Client: Which surface of the target, a bacterial HEPN domain-containing protein, does this 67-residue minibinder cover?

The target sequence: MRHLNRTSGTGGVRARSHVRKHARCQCPSRRSEGMKNENIKALVEYRLEQAEESLKAAELLLRAGMPRPSVSRTYYAMFYAVLALLAVRKKESSRHGGVISLFDKEYVKPGIFPKEFSKWLHDAFNLRQRSDYTVQYIPSSEEAENLLMQARSFVDGILKQLKLGENN

The starting binder: QNLSPDESTFQLLKALVSAGKKNTKESYEELIRYLERALKALDPDWKEVIELAKEYLRLAKRIEAQQ

In silico complex, binder last:
Amino acid sequence: MRHLNRTSGTGGVRARSHVRKHARCQCPSRRSEGMKNENIKALVEYRLEQAEESLKAAELLLRAGMPRPSVSRTYYAMFYAVLALLAVRKKESSRHGGVISLFDKEYVKPGIFPKEFSKWLHDAFNLRQRSDYTVQYIPSSEEAENLLMQARSFVDGILKQLKLGENN
Amino acid sequence: QNLSPDESTFQLLKALVSAGKKNTKESYEELIRYLERALKALDPDWKEVIELAKEYLRLAKRIEAQQ
């Protein structure tokens, strides 16, 4: 009775994740279609547009005296830019920490980007987490502005790298 | 013609940025109406998108009131 194996039935049990529809529109199907250069190029362009719009939104929010949501959009700008990089290498993760870890492994450790980019991304992620989950913490305007400046350099560096990849 | 959560987030971003580029009382009034309509239409399971829309609605109302 205790040795009744349900494993053969559970062998097909995938991480349904209860369909984390709200997290991101993860397109796992794009992985199977990611072999086509046109699909990858379109995804890269889409992610870079998301990054740019996020930077613009972060600036508007900061100017309006709303540093907490500005920090959130600033982080997402960097995050979307990293997603664009990972799309080129057909890498993905459904978790923010996984995306950050892949960026470090694929782009920072090999020396493609300087260690400062890893620090900036981790700082943005930590500040966003503190301001989203710590009721008492509101980032200062100075913290939000510094993070936004770092994010602009970060996104610009990724744009340069992606242009270099296109020329090859 | 239903958007995904990711596409909905992007549409909200573009709407905010467009209103901010125009930067008039009317552009923020239009944004407010758009966001109120979006909040009625968004899938209630898309919590992150809903929170973003609410955040942008608060911003739009604050800026509109200042003009």
């Amino acid at each position: 009775m205790r040795h009744l194996n349900r494993t053969s039935g559970t062998g097909g049990v995938r991480a349904r994740s209860h369909v984390r529809k709200h997290a991101r529109c993860q397109c796992p199907s794009r992985r199977s279609e990611g072999m086509k250069n046109e699909n990858i190029k379109a995804l890269v362009e889409y992610r870079l547009e998301q990054a740019e719009e996020s930077l613009k939104a972060a600036e508007l929010l900061l100017r309006a005296g709303m540093p907490r949501p500005s920090v959130s959009r600033t982080y997402y700008a960097m995050f979307y830019a990293v997603l664009a990089l990972l799309a080129v290498r057909k890498k993905e993760s459904s978790r923010h920490g996984g995306v950050i870890s892949l960026f470090d492994k694929e782009y920072v450790k090999p020396g493609i980007f300087p260690k400062e980019f890893s620090k900036w991304l981790h700082d943005a992620f930590n500040l966003r987490q503190r301001s989203d989950y710590t009721v008492q913490y509101i980032p200062s305007s100075e913290e939000a502005e510094n993070l936004l400046m770092q994010a602009r350099s970060f996104v610009d560096g990724i744009l340069k790298q992606l242009k270099l990849g296109e020329n090859n | 013609q239903n958007l995904s959560p990711d596409e909905s987030t992007f549409q909200l971003l573009k709407a905010l940025v467009s209103a901010g580029k125009k930067n008039t009382k009317e552009s923020y009034e239009e944004l407010i109406r758009y966001l109120e309509r979006a909040l009625k239409a968004l899938d209630p399971d898309w919590k992150e998108v809903i929170e973003l829309a609410k955040e942008y609605l608060r911003l739009a109302k604050r800026i509109e009131a200042q003009q």

Consultant: Its first and third helices lie across a mostly helical surface, where polar and charged side chains border a hydrophobic patch. All structures and binding effects here are computed predictions, not laboratory measurements.

Client: Each step is compared with the baseline, the best design so far. First, binder V17 in helix 1 rests against target K56. V to F at position 17: keep or toss?

Consultant: Toss; predicted binding worsens sharply. The variant has no reliable placement on the target, perhaps because the ring needs more room than valine's site offers.

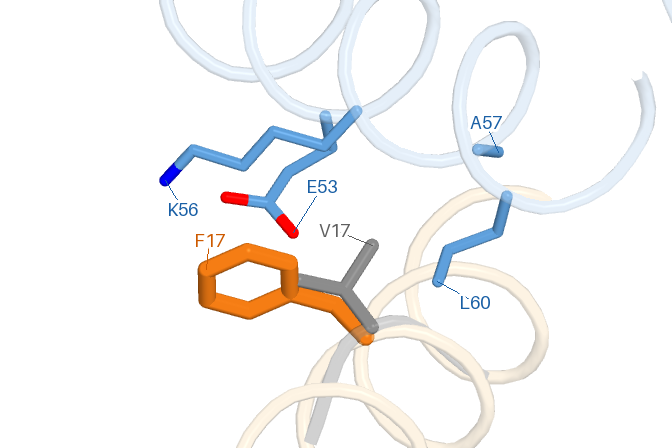
V to F at position 17 is overlaid on the baseline pose, with the old side chain gray, the new one orange, and target E53, K56, A57 and L60 blue. Dashes in these pictures mark polar contacts in a single prediction; the discussion ignores those that don't recur across predictions.

Client: Next door, binder L16 sits against target A57. What happens to binding with L to S at position 16?

Consultant: It is predicted to fall a long way, and no convincing complex forms. Small, polar serine probably cannot cover the alanine's nonpolar surface as leucine does.

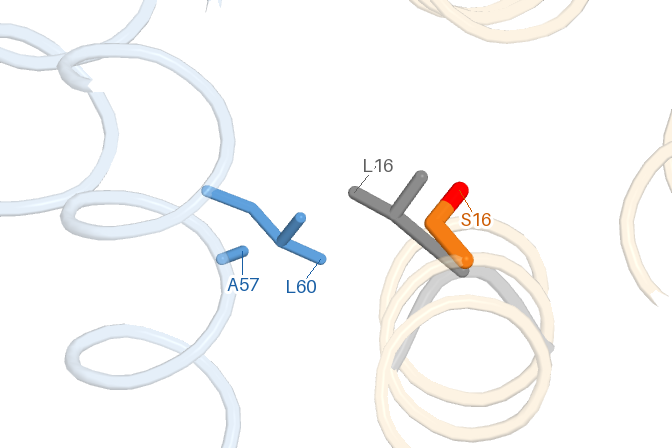
L to S at position 16 is shown with target A57 and L60.

Client: Binder I63, in helix 3, has no consistent target contact. Would I to L at position 63 make a stronger or weaker candidate?

Consultant: Stronger, the prediction suggests, so it becomes the baseline. Leucine has no consistent contact either, but binder L13 now meets target S54. The different branching may adjust how the helices sit, though no direct contact explains the gain.

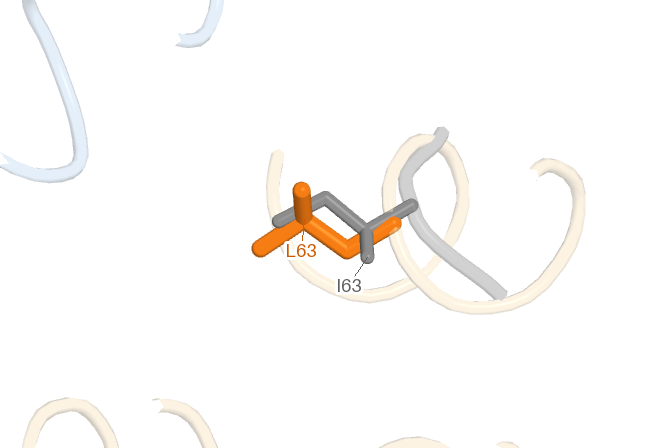
I to L at position 63 is shown on the new pose, with no target residue near enough to draw.

Client: Binder D6, in helix 1, hydrogen-bonds to target Y46 and Q50 and forms a salt bridge with R47. Is D to V at position 6 an improvement?

Consultant: No, it's a large predicted setback. The binder shifts, and valine only grazes target Y46 and Q50. Its side chain offers neither charge nor hydrogen bonds, which probably accounts for the loss.

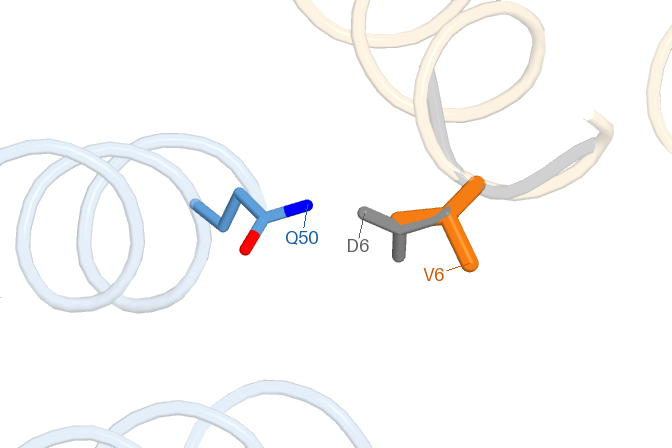
D to V at position 6 is shown on the new pose beside target Q50.

Client: Binder F10, a turn along, lies against target Y46, E49, Q50 and E53. Would F to Y at position 10 be worth keeping?

Consultant: No, modelled binding declines. Tyrosine keeps those neighbours and adds a hydrogen bond to target E49, but binder V17 loses contact with target A57. Accommodating the hydroxyl may disturb packing farther along the helix.

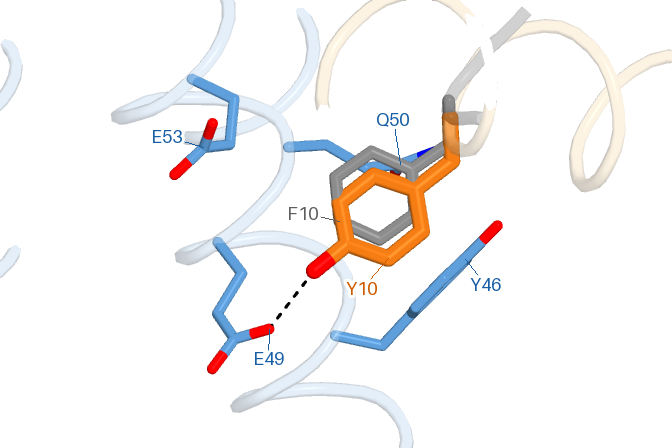
F to Y at position 10 is shown among target Y46, E49, Q50 and E53.

Client: In helix 3, binder L59 nestles against target L61 and M66. Is binding lost with L to K at position 59?

Consultant: Yes, predicted binding drops steeply, leaving no dependable pose. Burying a charge against those hydrophobic side chains is probably too costly.

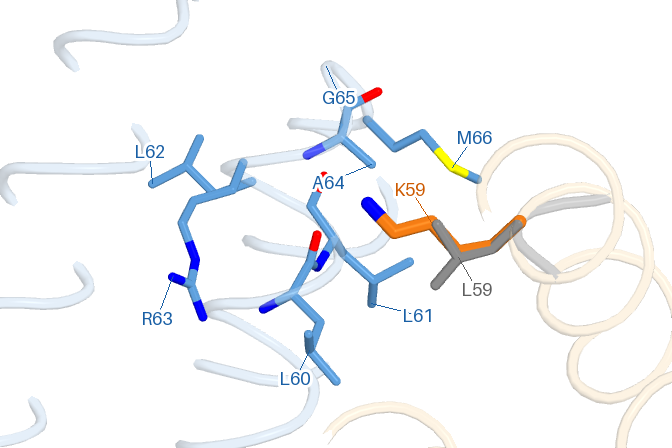
L to K at position 59 is overlaid on the baseline pose near target L60, L61, A64 and M66.

Client: Back to binder F10, with its ring against target Y46, E49, Q50 and E53. F to S at position 10: keep or toss?

Consultant: Either; computed binding is about the same, and the baseline retains phenylalanine. The binder shifts, serine hydrogen-bonds to target Y46 and Q50, and binder K14 gains a salt bridge to target E49. Meanwhile, binder L13 leaves target E53 and S54. The polar gains seem to offset the lost packing.

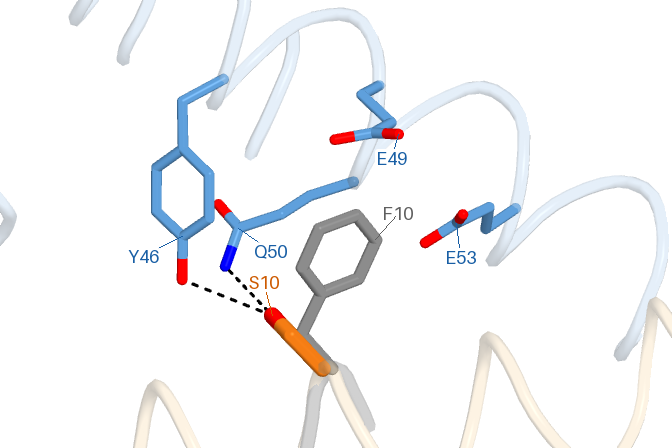
F to S at position 10 is shown among target Y46, E49, Q50 and E53.

Client: Binder E55, in helix 3, leans on target P69. What happens with E to K at position 55?

Consultant: Binding is expected to go far down. Lysine only brushes target M66 and D132, without the P69 contact. A positive charge may also be unwelcome in a region that includes target R73.

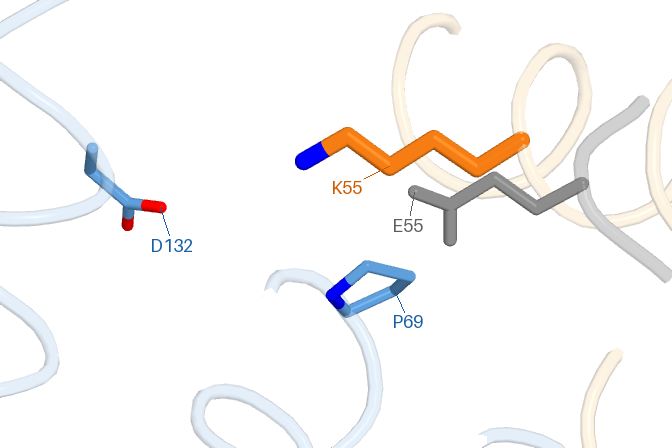
E to K at position 55 is shown with target P69 and D132.

Client: Earlier in that helix, binder E48 lightly touches target Y76 in this baseline. Is the candidate stronger or weaker with E to F at position 48?

Consultant: Much weaker, by prediction, with no trustworthy placement. So faint a contact hardly explains that, although the glutamate hydrogen-bonds to target Y76 in the starting design, suggesting a site suited to polar groups.

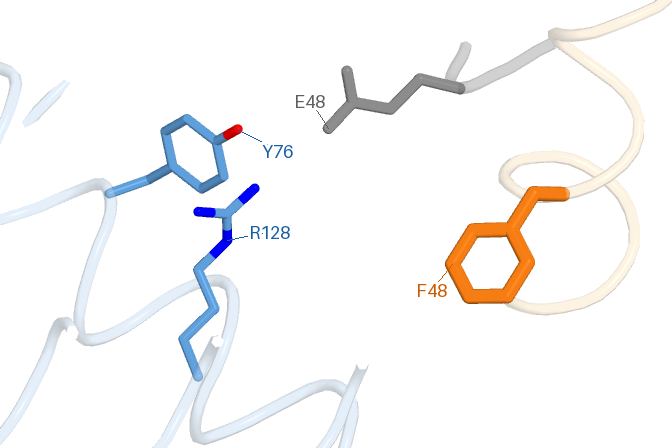
E to F at position 48 is overlaid on the baseline pose near target Y76 and R128.

Client: Binder Y56, also in helix 3, skims target A57, L61 and R73. Does Y to Q at position 56 improve on the baseline?

Consultant: No, it's a long way backward in predicted binding, and no clear pose emerges. The broad ring may fill space between binder and target in a way that flexible, polar glutamine cannot.

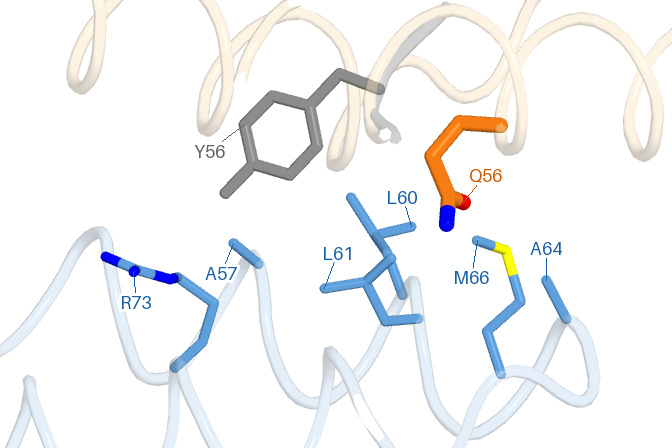
Y to Q at position 56 is overlaid on the baseline pose near target A57, L61, M66 and R73.

Client: Binder K14, in helix 1, lies along target E53. If K to Y at position 14 were adopted, would it be worth keeping?

Consultant: No, computed binding declines. Tyrosine scarcely reaches target E53. A flexible, positive side chain probably suits that acidic neighbour better than a rigid, neutral ring.

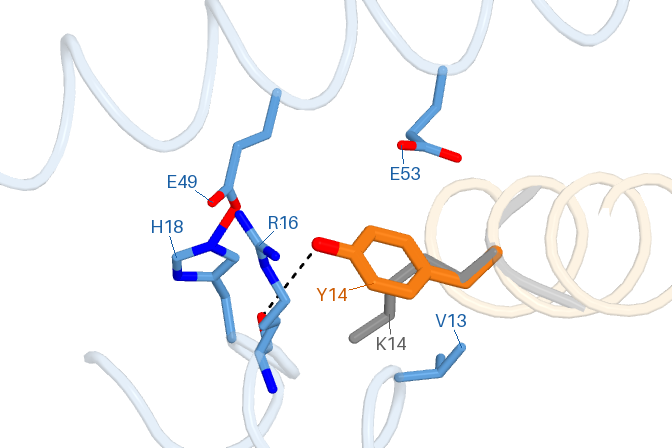
K to Y at position 14 is shown on the new pose with target V13, R16, H18, E49 and E53.

Client: In the current baseline, binder V17 contacts both K56 and A57 of the target. Is binding lost with V to F at position 17 here?

Consultant: Yes, the predicted loss is large, again without a credible complex. The same result on two baselines supports the idea that this site is too tight for a ring.

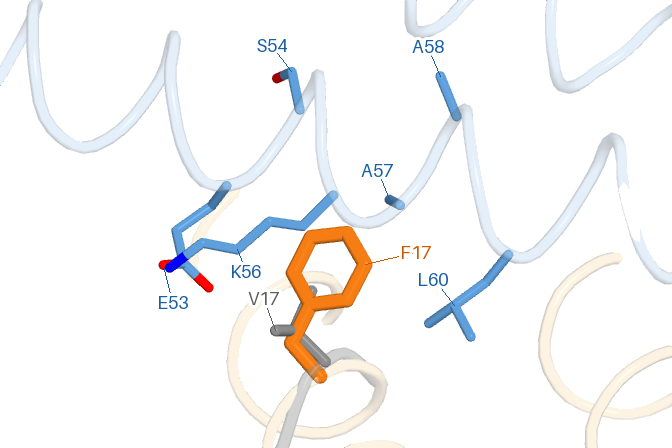
V to F at position 17 is overlaid on the baseline pose near target E53, K56, A57 and L60.

Client: Binder L13, in helix 1, fits against target E53, S54 and A57. L to F at position 13: keep or toss?

Consultant: Toss; modelled binding is far worse, and the binder finds no settled position. Both side chains are hydrophobic, so the likely problem is size and shape this close to the target helix.

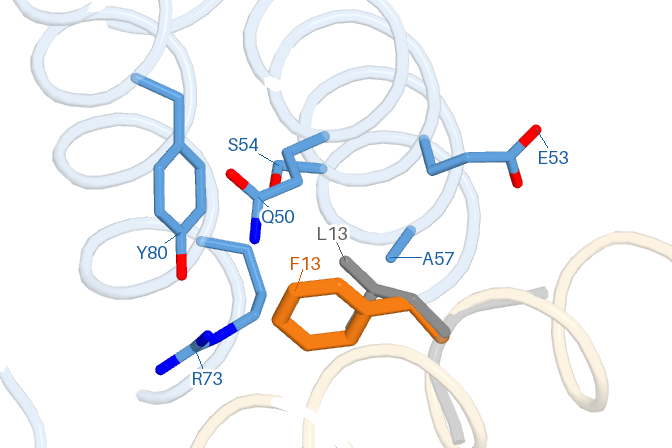
L to F at position 13 is shown with target Q50, E53, S54, A57, R73 and Y80.

Client: Binder E7, early in helix 1, just grazes target Y46. What happens to binding with E to I at position 7?

Consultant: It goes down sharply in the prediction. Isoleucine still grazes Y46. Binder K14 trades packing against target E53 for a salt bridge to E49, binder V17 trades target A57 for E53, and binder Y56 gains target R73. These mixed rearrangements don't clearly explain the drop.

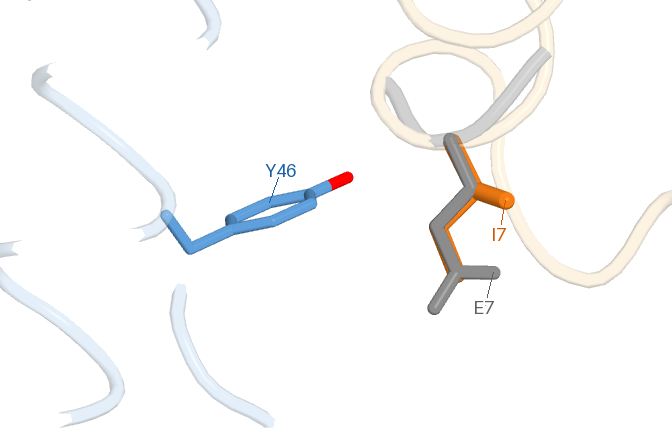
E to I at position 7 is shown on the new pose beside target Y46.

Client: Binder D6 has those polar links to target Y46, R47 and Q50. Would D to Q at position 6 be stronger or weaker?

Consultant: Far weaker, the prediction indicates. Glutamine makes only glancing contact with target R47 and Q50. Taken with valine, this suggests that the site needs aspartate's charge or short reach, and polarity alone is insufficient.

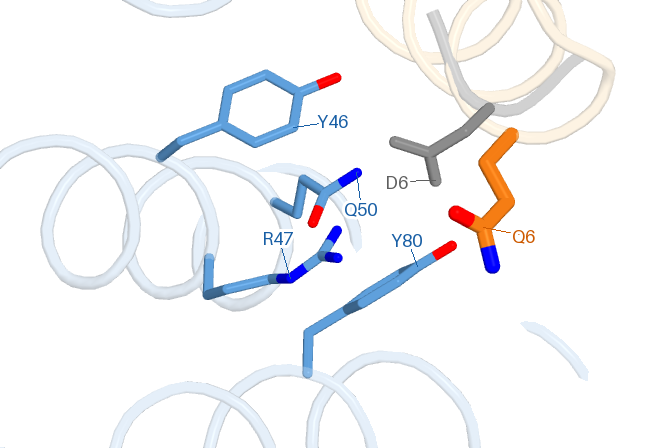
D to Q at position 6 is shown with target Y46, R47, Q50 and Y80.

Client: Binder F10 still covers target Y46, E49, Q50 and E53. Is F to Q at position 10 an improvement?

Consultant: No, predicted binding is much poorer, with no reliable pose. Since serine is tolerated, losing the ring cannot be the whole reason. Glutamine may give up the packing while being too long to reproduce serine's hydrogen bonds.

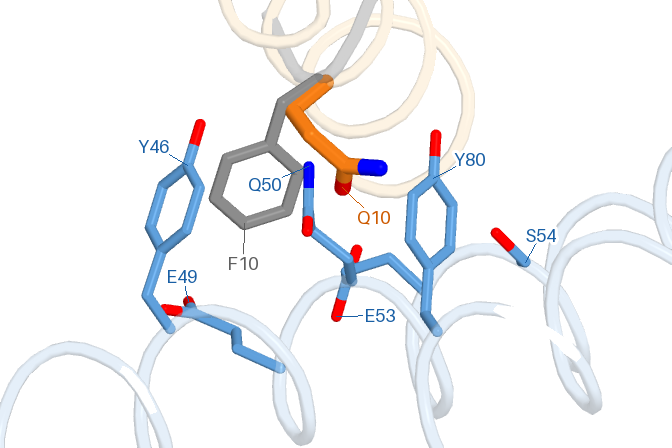
F to Q at position 10 is overlaid on the baseline pose near target Y46, E49, Q50 and E53.

Client: Binder R58, in helix 3, makes no lasting target contact. Would R to E at position 58 be worth adopting?

Consultant: Yes, predicted binding improves, and the change joins L63 in the baseline. Glutamate rests against target M66, and binder V17 gains target E53, while binder L13 loses target E53 and S54. The glutamate's carbon stem may suit methionine, and its charge may suit the target's arginines in this region, though no new salt bridge appears.

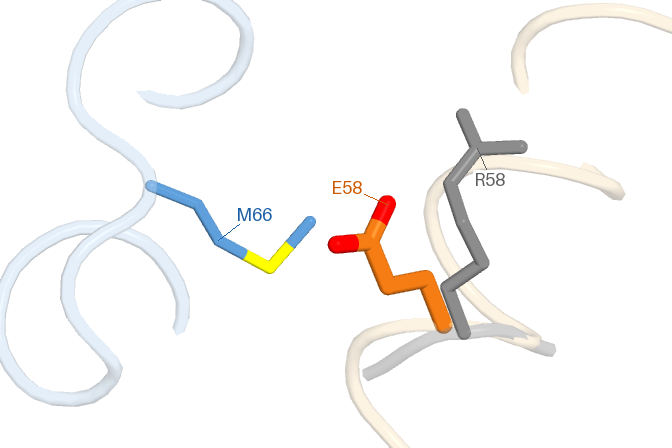
R to E at position 58 is shown beside target M66.

Client: Binder L59 now contacts target L60, L61 and M66. Is binding lost with L to A at position 59?

Consultant: No, it's predicted to increase, making this the baseline. Alanine only brushes target L61, A64 and M66, but the binder shifts: its L13 settles against target E53, S54 and A57, while its L16 leaves target L60. A smaller side chain may let the helices seat better, without the charge that lysine brings.

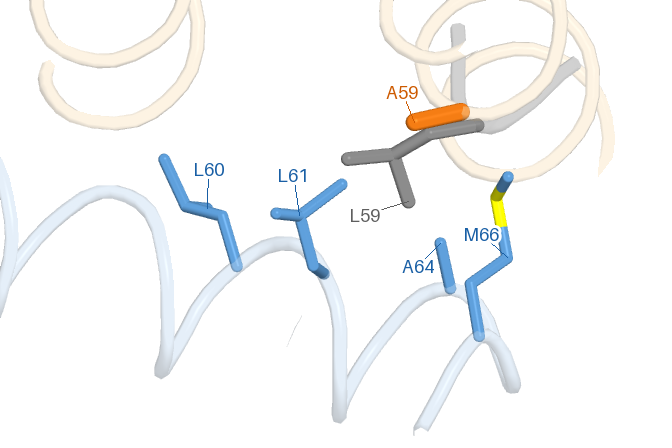
L to A at position 59 is shown with target L60, L61, A64 and M66.

Client: Which design comes out best overall?

Consultant: The one combining I to L at position 63, R to E at position 58 and L to A at position 59. Its predicted binding is far better than the starting design's, and its interface is modelled with confidence.

Its sequence: QNLSPDESTFQLLKALVSAGKKNTKESYEELIRYLERALKALDPDWKEVIELAKEYLEAAKRLEAQQ

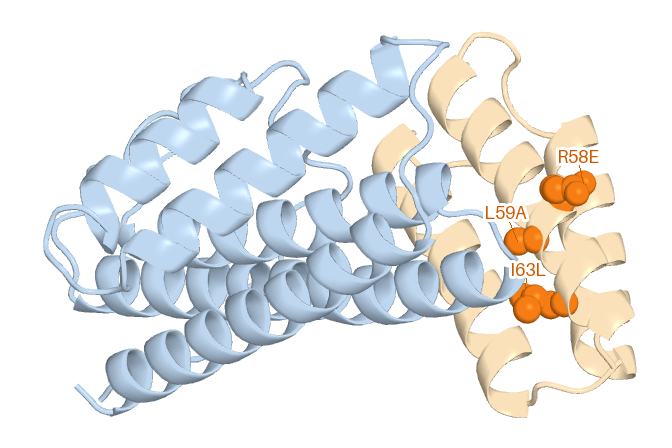
The whole final complex shows the target in pale blue and the binder in pale orange, with side chains that differ from the start as orange spheres.

Client: So what does this target want from a binder?

Consultant: The predictions favor close-fitting contacts from two helices. In helix 1, binder F10, L13, K14, L16 and V17 cover the target from Y46 to L61. They favor leucines at 13 and 16, compact valine at 17 and lysine at 14. Position 10 takes phenylalanine or, with a shifted pose, serine.

In helix 3, binder E55 meets target P69, Y56 meets target L61, and E58 meets target M66, with small alanine preferred at 59. Binder R62 lies against target A64 and M66 and hydrogen-bonds to the backbone of A64 and G65. Binder L63 now contacts target R63 and A64, and binder Q66 hydrogen-bonds to the backbone of target R63.

The predictions also favor keeping the binder's acidic D6, E7 and E48, although these are not among the final design's main contacts. They argue against phenylalanine at 13, 17 or 48, tyrosine at 10 or 14, lysine at 55 or 59, glutamine at 6, 10 or 56, serine at 16, and branched hydrophobic side chains at 6 or 7.